Shaping a nanobody against a Bacteroidota response regulatory domain

The target is a response regulatory domain-containing protein from Bacteroidota: MTKLFKFFLAICLIKKKIEMNIINNKLDKIDKTILIVDDNPDYLKEMEEVVGSFGFKTIIANGQKKAEEILEHTKPDLAIYDLVMEKDDSGFILSYRTKKKYPNLPIIMISAVTSKRGMTFSLDTKLEKQWIKADVFLPKGIRYDQLHREIEKLLKM

The starting binder is a nanobody of 119 residues: QVQLVESGGGLVQAGGSLRLSCAASGIVSSINNMGWYRQAPGKERELVAGIVLLDGDLYYADSVKGRFTISRDNAKNTVYLQMNSLKPEDTAVYYCAAIRLSRDLYRYWGQGTQVTVSS

Modelled complex:
């Protein structure tokens, strides 16, 4: 009787600890901040809402210059950059400068081009990734459940 | 379009030196990265040395650090690979590459130049 009661109590405490660890793990995932950079205000609003619906905090910037100002004082957990902003290479310049400052910050490059032509180039080696300083290239038409999986993969969730 | 023409390859004894050149022409204002790849028989093409045109930062494969130096001449749109202390393992076809990082992500290749290092 006494040993059995202590055994059940121990199981109950273990179960509660497991439940608290699951809750804390979800809170840790929610406590991830995603920087979203695009000069299109409608797309920024849509992405803020979509990425927010995944449970992440969001910071938005309406171009390369604003994003660089934010990055001077704030390190996000992941960044999503539009490829073409002020200039045709603004997204790549921003990605390069971001990686110089934060070498391990994952970066998703998003293209407005409906064709997948820009998606045929891949970075095959660690040296190439260090040289180009970008992680993943996705089209703007990507399904949002697939975007969610790519974000979680890069965050190692 | 971007055209890349390599030169400077050849046969050299181990411990020797070679200097490769890559002249870029065409729409070169869109090029953000230039570099040298090499391909030995039966192996995949690998990045050996790279330069970022934005700030001049340099990147090297571990196998060539301290022996190879990439450089550029902005006035001529030309990059160089100075190859010192050459080893038989450096024997490969060397390719110049230029990377457009703009509206599209595209990699241009030169024709390649053979480097053969004899023991």
């Amino acid at each position: 009787m006494t040993k059995l009661f202590k055994f059940f109590l121990a199981i109950c405490l273990i179960k509660k600890k497991i439940e608290m660890n699951i809750i804390n793990n979800k809170l840790d995932k929610i406590d991830k901040t995603i920087l979203i950079v695009d000069d299109n205000p409608d797309y920024l609003k849509e992405m803020e809402e979509v990425v927010g619906s995944f449970g992440f905090k969001t910071i938005i910037a309406n171009g390369q210059k604003k994003a660089e100002e934010i990055l001077e004082h704030t390190k996000p957990d992941l960044a999503i950059y539009d490829l073409v902003m002020e200039k045709d290479d603004s997204g790549f310049i921003l990605s390069y400068r971001t990686k110089k400052k934060y070498p391990n910050l994952p970066i998703i490059m998003i293209s407005a081009v409906t064709s997948k032509r820009g998606m045929t180039f891949s970075l095959d080696t660690k040296l190439e990734k260090q040289w180009i300083k970008a992680d993943v290239f996705l089209p703007k038409g990507i399904r949002y459940d697939q975007l969610h999986r790519e974000i979680e993969k890069l965050l190692k969730m | 379009q971007v055209q890349l023409v390599e030169s400077g390859g050849g046969l050299v004894q181990a411990g020797g030196s070679l200097r490769l050149s890559c002249a870029a022409s065409g729409i070169v204002s869109s090029i953000n990265n230039m570099g040298w790849y090499r391909q030995a028989p039966g192996k995949e093409r690998e990045l050996v040395a790279g330069i970022v045109l934005l700030d001049g930062d340099l990147y090297y494969a571990d196998s060539v650090k301290g022996r190879f130096t990439i450089s550029r001449d902005n006035a001529k749109n030309t990059v160089y690979l100075q190859m010192n202390s050459l080893k038989p393992e450096d024997t490969a076809v060397y390719y110049c590459a230029a990377i457009r990082l703009s509206r599209d992500l595209y990699r241009y290749w030169g024709q390649g130049t053979q480097v053969t290092v004899s023991s």

Numbering runs sequentially along each chain, without an antibody scheme. All structures and effects here come from computational predictions assessed at the interface, not from measurements.

The binder's Asn33 (CDR1) and framework Tyr37 and Leu47 gather around target Trp131. CDR2 lies against target Tyr96 and Lys100, while CDR3 reaches Asp88, Phe92, Phe121 and Phe137. The starting design is the first running best.

What does D57Y do in CDR2, where binder Asp57 forms a salt bridge with target Lys100?

Prediction: Computed binding goes down sharply. Tyrosine only grazes target Tyr96 and Lys100, and the binder shifts, loosening its hold on Trp131. Lost charge or added bulk could be responsible.

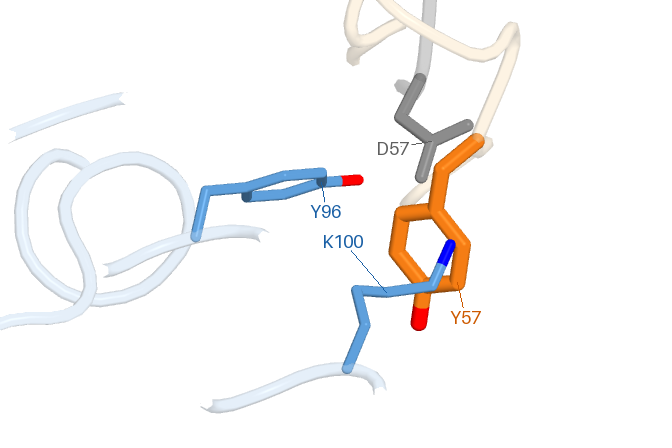
D57Y beside target Tyr96 and Lys100, with the old side chain gray, the new one orange and target residues blue. Only one of the repeated predictions is pictured each time, with dashes for its possible hydrogen bonds; the text follows the consensus of the predictions, so the two can differ.

Binder Asn33 hydrogen-bonds to the target's Trp131 backbone and rests against Trp131 and Ile132. How does N33L fare?

Prediction: It is predicted to bind far more weakly. Leucine touches target Leu127 and Trp131 in a shifted pose. Its side chain cannot hydrogen-bond, which probably removes an anchor.

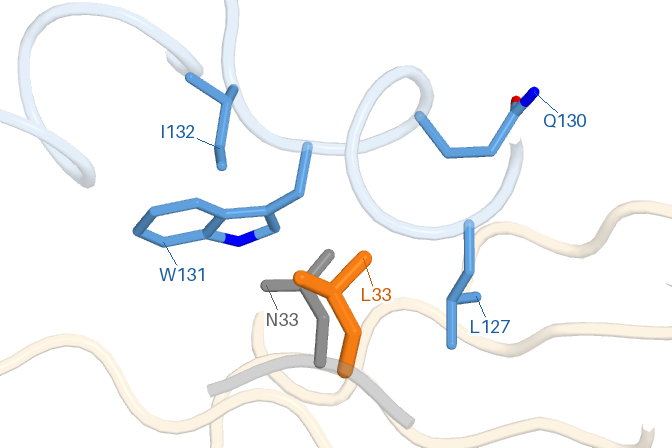
N33L with target Leu127, Trp131 and Ile132.

What follows from G35S with D104T? Binder Gly35 (CDR1) grazes target Trp131, and Asp104 (CDR3) has no lasting contact.

Prediction: The pair is predicted to diminish binding greatly. Ser35 meets target Leu127 and Thr104 hydrogen-bonds to the Gly118 backbone, but the binder moves, breaking hydrogen bonds to Trp131 and Glu128. Either substitution could be responsible.

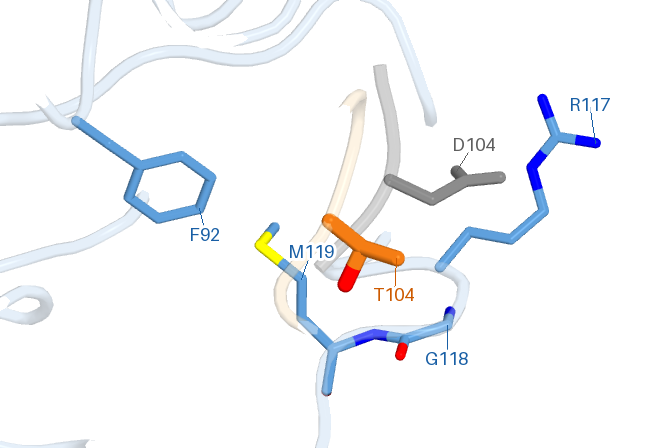
D104T with target Arg117, Gly118 and Met119.

Binder Val52 rests on target Tyr96, and Ile99 on Phe121, Trp131 and Ile132. What happens with V52P and I99E?

Prediction: This variant is much less likely to bind, by the model, which cannot place it reliably. Proline may distort CDR2, or glutamate may bury a charge among hydrophobic residues.

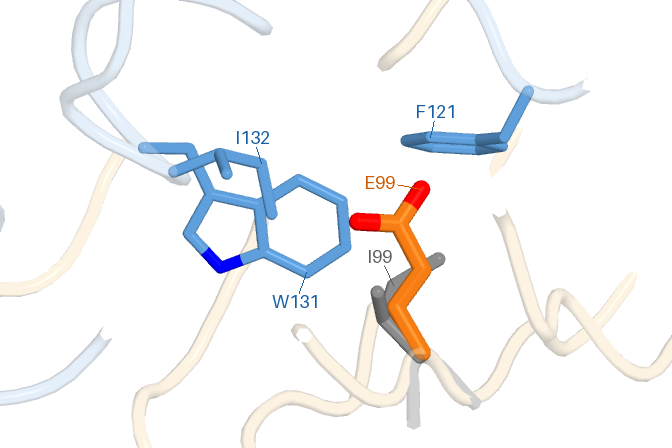
I99E overlaid on the earlier pose, with target Phe121, Trp131 and Ile132.

How do G50D and I51Y fare in CDR2? Binder Gly50 grazes target Trp131, and the Ile51 backbone hydrogen-bonds to it.

Prediction: Computed binding drops steeply. No dependable pose emerges, so contacts cannot explain why.

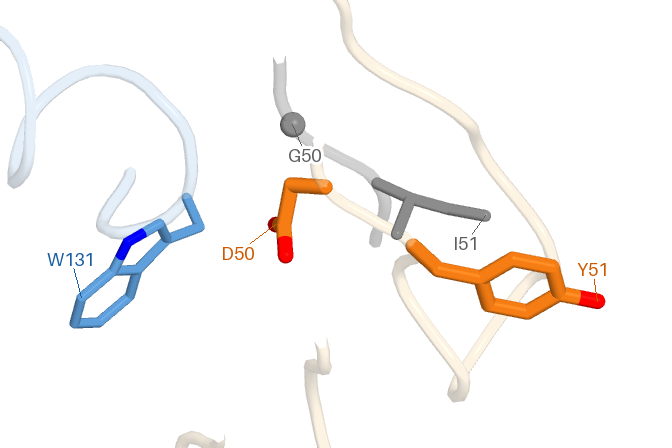
G50D and I51Y with target Trp131.

In CDR3, binder Arg107 lies against target Phe121 and forms a salt bridge with Glu128. What does R107V do?

Prediction: Computed binding is about unchanged, and the running best stays. Valine keeps the Phe121 contact, suggesting that this salt bridge is dispensable.

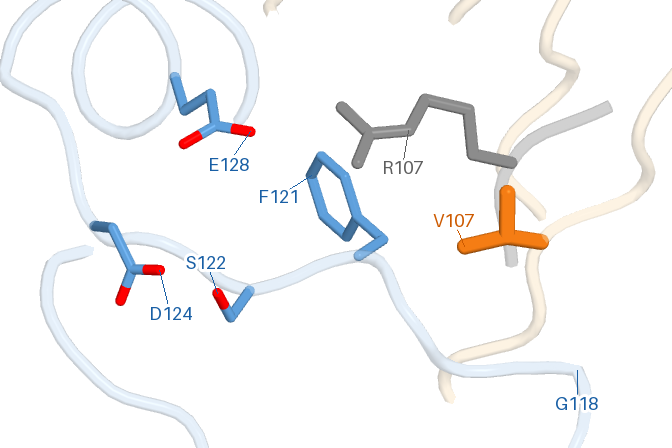
R107V with target Phe121 and Glu128.

What about Y59R with R103K? Binder Tyr59 touches target Gln130 and Trp131 and hydrogen-bonds to Lys133, while Arg103 pairs with Asp88.

Prediction: The variant is predicted to bind more weakly. The pose shifts, Lys103 loses the salt bridge, and Arg59 hydrogen-bonds to the target's Lys126 backbone, close to that residue's positive charge. Repulsion or the lost pairing may contribute.

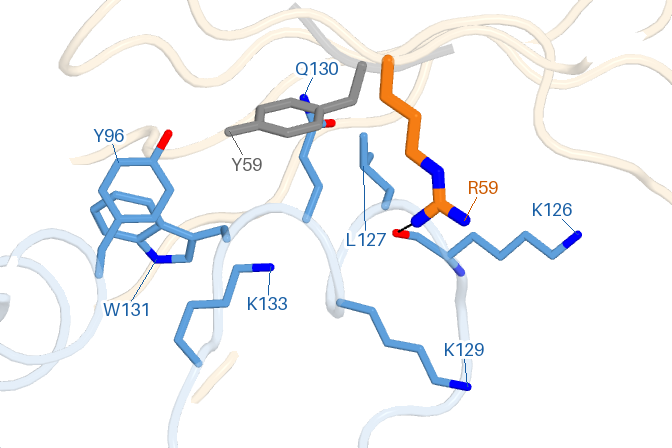
Y59R with target Lys126, Gln130, Trp131 and Lys133.

What does I51Y do alone, where the binder's backbone hydrogen-bonds to target Trp131?

Prediction: It is predicted to boost binding and joins the running best. The same backbone bond persists, so the contacts leave the gain unexplained. The result points to G50D as the earlier pair's problem, perhaps by crowding Trp131.

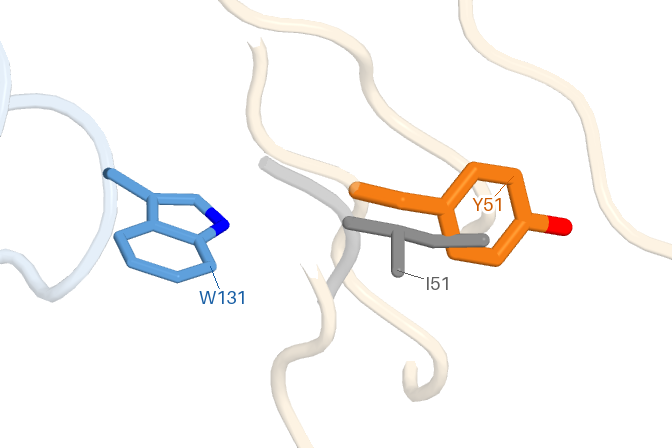
I51Y with target Trp131.

Binder Leu105 in CDR3 now rests against target Phe121. How does L105D fare?

Prediction: Computed binding goes down markedly. Aspartate only brushes target Met119, and binder Asn33 loses touch with Ile132. A short, charged side chain probably suits these hydrophobic surroundings poorly.

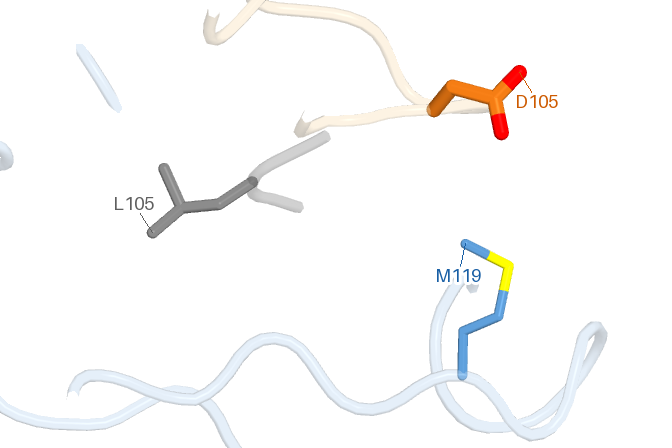
L105D with target Met119, the old binder overlaid on the new pose.

What comes of D57N with L101P? Binder Asp57 pairs with target Lys100, and Leu101 leans on Phe92.

Prediction: The model finds this variant far less likely to bind. Asn57 loses the salt bridge, Pro101 touches target Asp89 and Phe92, and binder Arg103 no longer nestles against Asp88. Lost charge or a reshaped CDR3 could explain it.

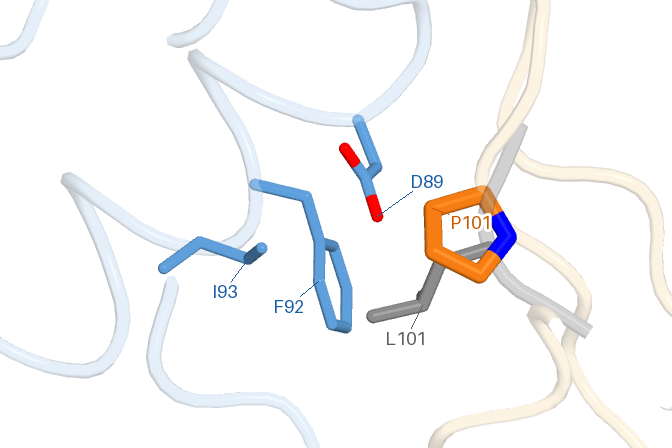
L101P with target Asp89, Phe92 and Ile93.

Binder Tyr59 still contacts target Gln130, Trp131 and Lys133. What does Y59K do?

Prediction: Computed binding holds roughly level, and the substitution is not kept. Lysine preserves the Gln130 and Trp131 contacts despite sitting near positive Lys133. Binder Asp57 also loses its salt bridge, so that bridge alone may not explain the losses when Asp57 is replaced.

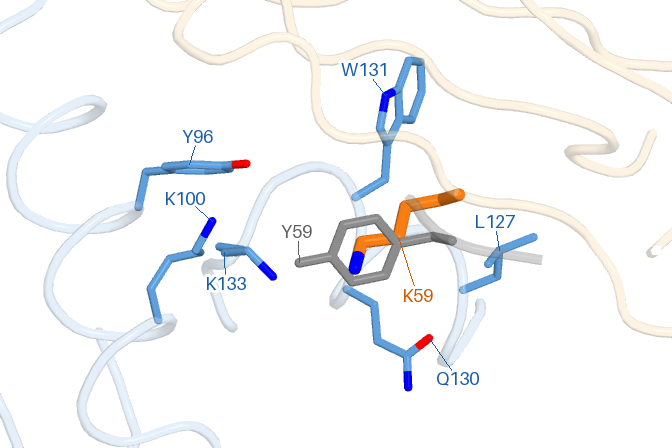
Y59K with target Gln130, Trp131 and Lys133.

What happens with L105F, replacing the binder leucine that lies against target Phe121?

Prediction: The variant is predicted to bind more tightly and becomes the running best. Phenylalanine reaches target Leu83 and the strand residues Met109, Ile110, Ser111 and Phe137. The larger ring likely fills a mostly hydrophobic pocket, consistent with aspartate's poor showing here.

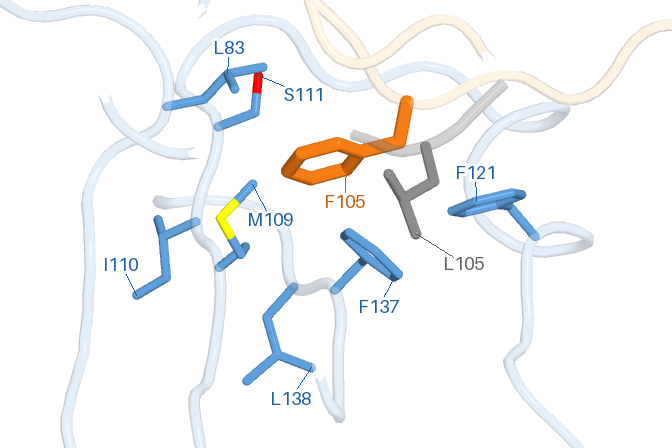
L105F with target Leu83, Met109, Ile110, Ser111 and Phe137, the old binder overlaid on the new pose.

How do Y106R and R107Y fare? Binder Tyr106 lies against target Arg117, while Arg107 touches Phe121, hydrogen-bonds to the Ser122 backbone and pairs with Glu128.

Prediction: Together they are predicted to diminish binding severely. Arg106 merely skims target Ser115, and Tyr107 skims Leu123, Glu128 and Ile132. Since valine is tolerated at 107, lost packing or a positive charge near target Arg117 seems a likelier cause than the missing salt bridge.

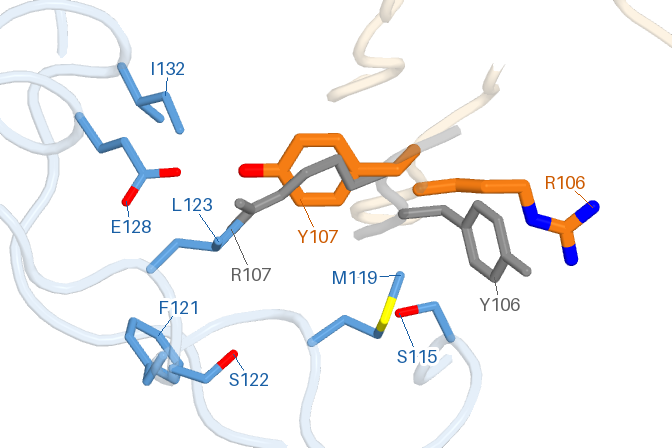
Y106R and R107Y with target Ser115, Phe121, Leu123, Glu128 and Ile132.

What about L58T with Y106L? Binder Leu58 in CDR2 has no persistent contact, and Tyr106 touches target Arg117.

Prediction: Computed binding goes up, and both substitutions enter the running best. Thr58 stays clear of the target, Leu106 meets target Thr120, and binder Phe105 gains a backbone hydrogen bond with Phe121. CDR3 may settle more snugly, though neither substitution is tested alone.

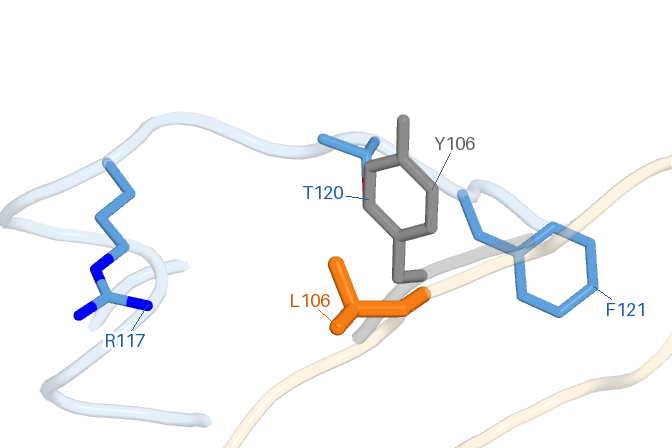
Y106L with target Arg117, Thr120 and Phe121.

What do N33R and R103G do? Binder Asn33 holds target Trp131 and Ile132, while Arg103 pairs with Asp88 and contacts Val84 and Ser111.

Prediction: The variant is predicted to bind much more weakly. Arg33 hydrogen-bonds to the target's Trp131 and Ile132 backbones, but Gly103 keeps only a backbone bond to Asp88, and binder Asn32 lets go of Asp89 and Phe92. The lost side chain at 103 or extra bulk at 33 may be to blame.

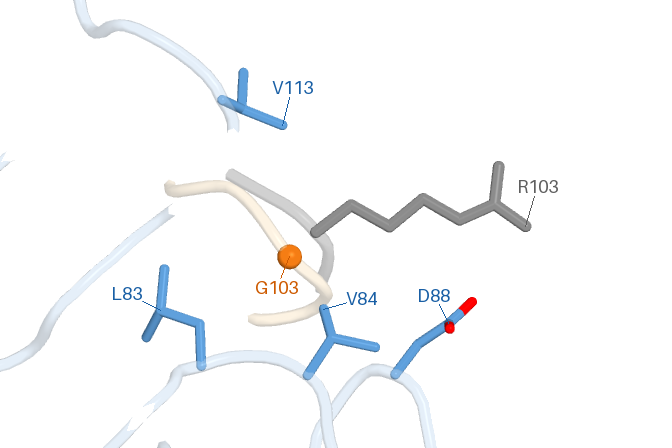
R103G with target Leu83, Val84, Asp88 and Val113.

The overall best carries I51Y, L58T, L105F and Y106L, and is predicted to bind far more tightly than the start, with a confidently modelled interface: QVQLVESGGGLVQAGGSLRLSCAASGIVSSINNMGWYRQAPGKERELVAGYVLLDGDTYYADSVKGRFTISRDNAKNTVYLQMNSLKPEDTAVYYCAAIRLSRDFLRYWGQGTQVTVSS

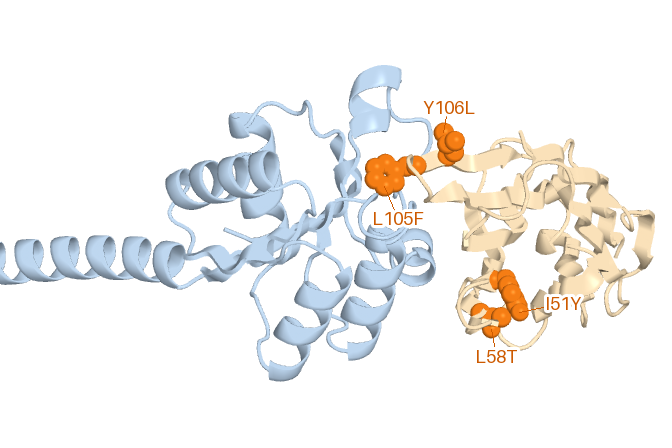
The final complex, with the target pale blue, the binder pale orange and changed side chains as orange spheres.

The predictions favor a binder that surrounds target Trp131 with Asn33, Tyr37 and Leu47, and fills the pocket by target Met109 and Phe137 with an aromatic ring at 105. They favor Tyr51 and, as a pair, Thr58 and Leu106. Less certainly, they favor hydrophobic Val52, Ile99 and Leu101 against the target's aromatic residues, with Asp57 facing target Lys100 and Arg103 facing Asp88. Binder positions 59 and 107 tolerate lysine and valine respectively. The predictions disfavor leucine at 33, tyrosine at 57 and aspartate at 105, and probably also acids at 50 or 99 and prolines at 52 or 101, although those are tried only in pairs.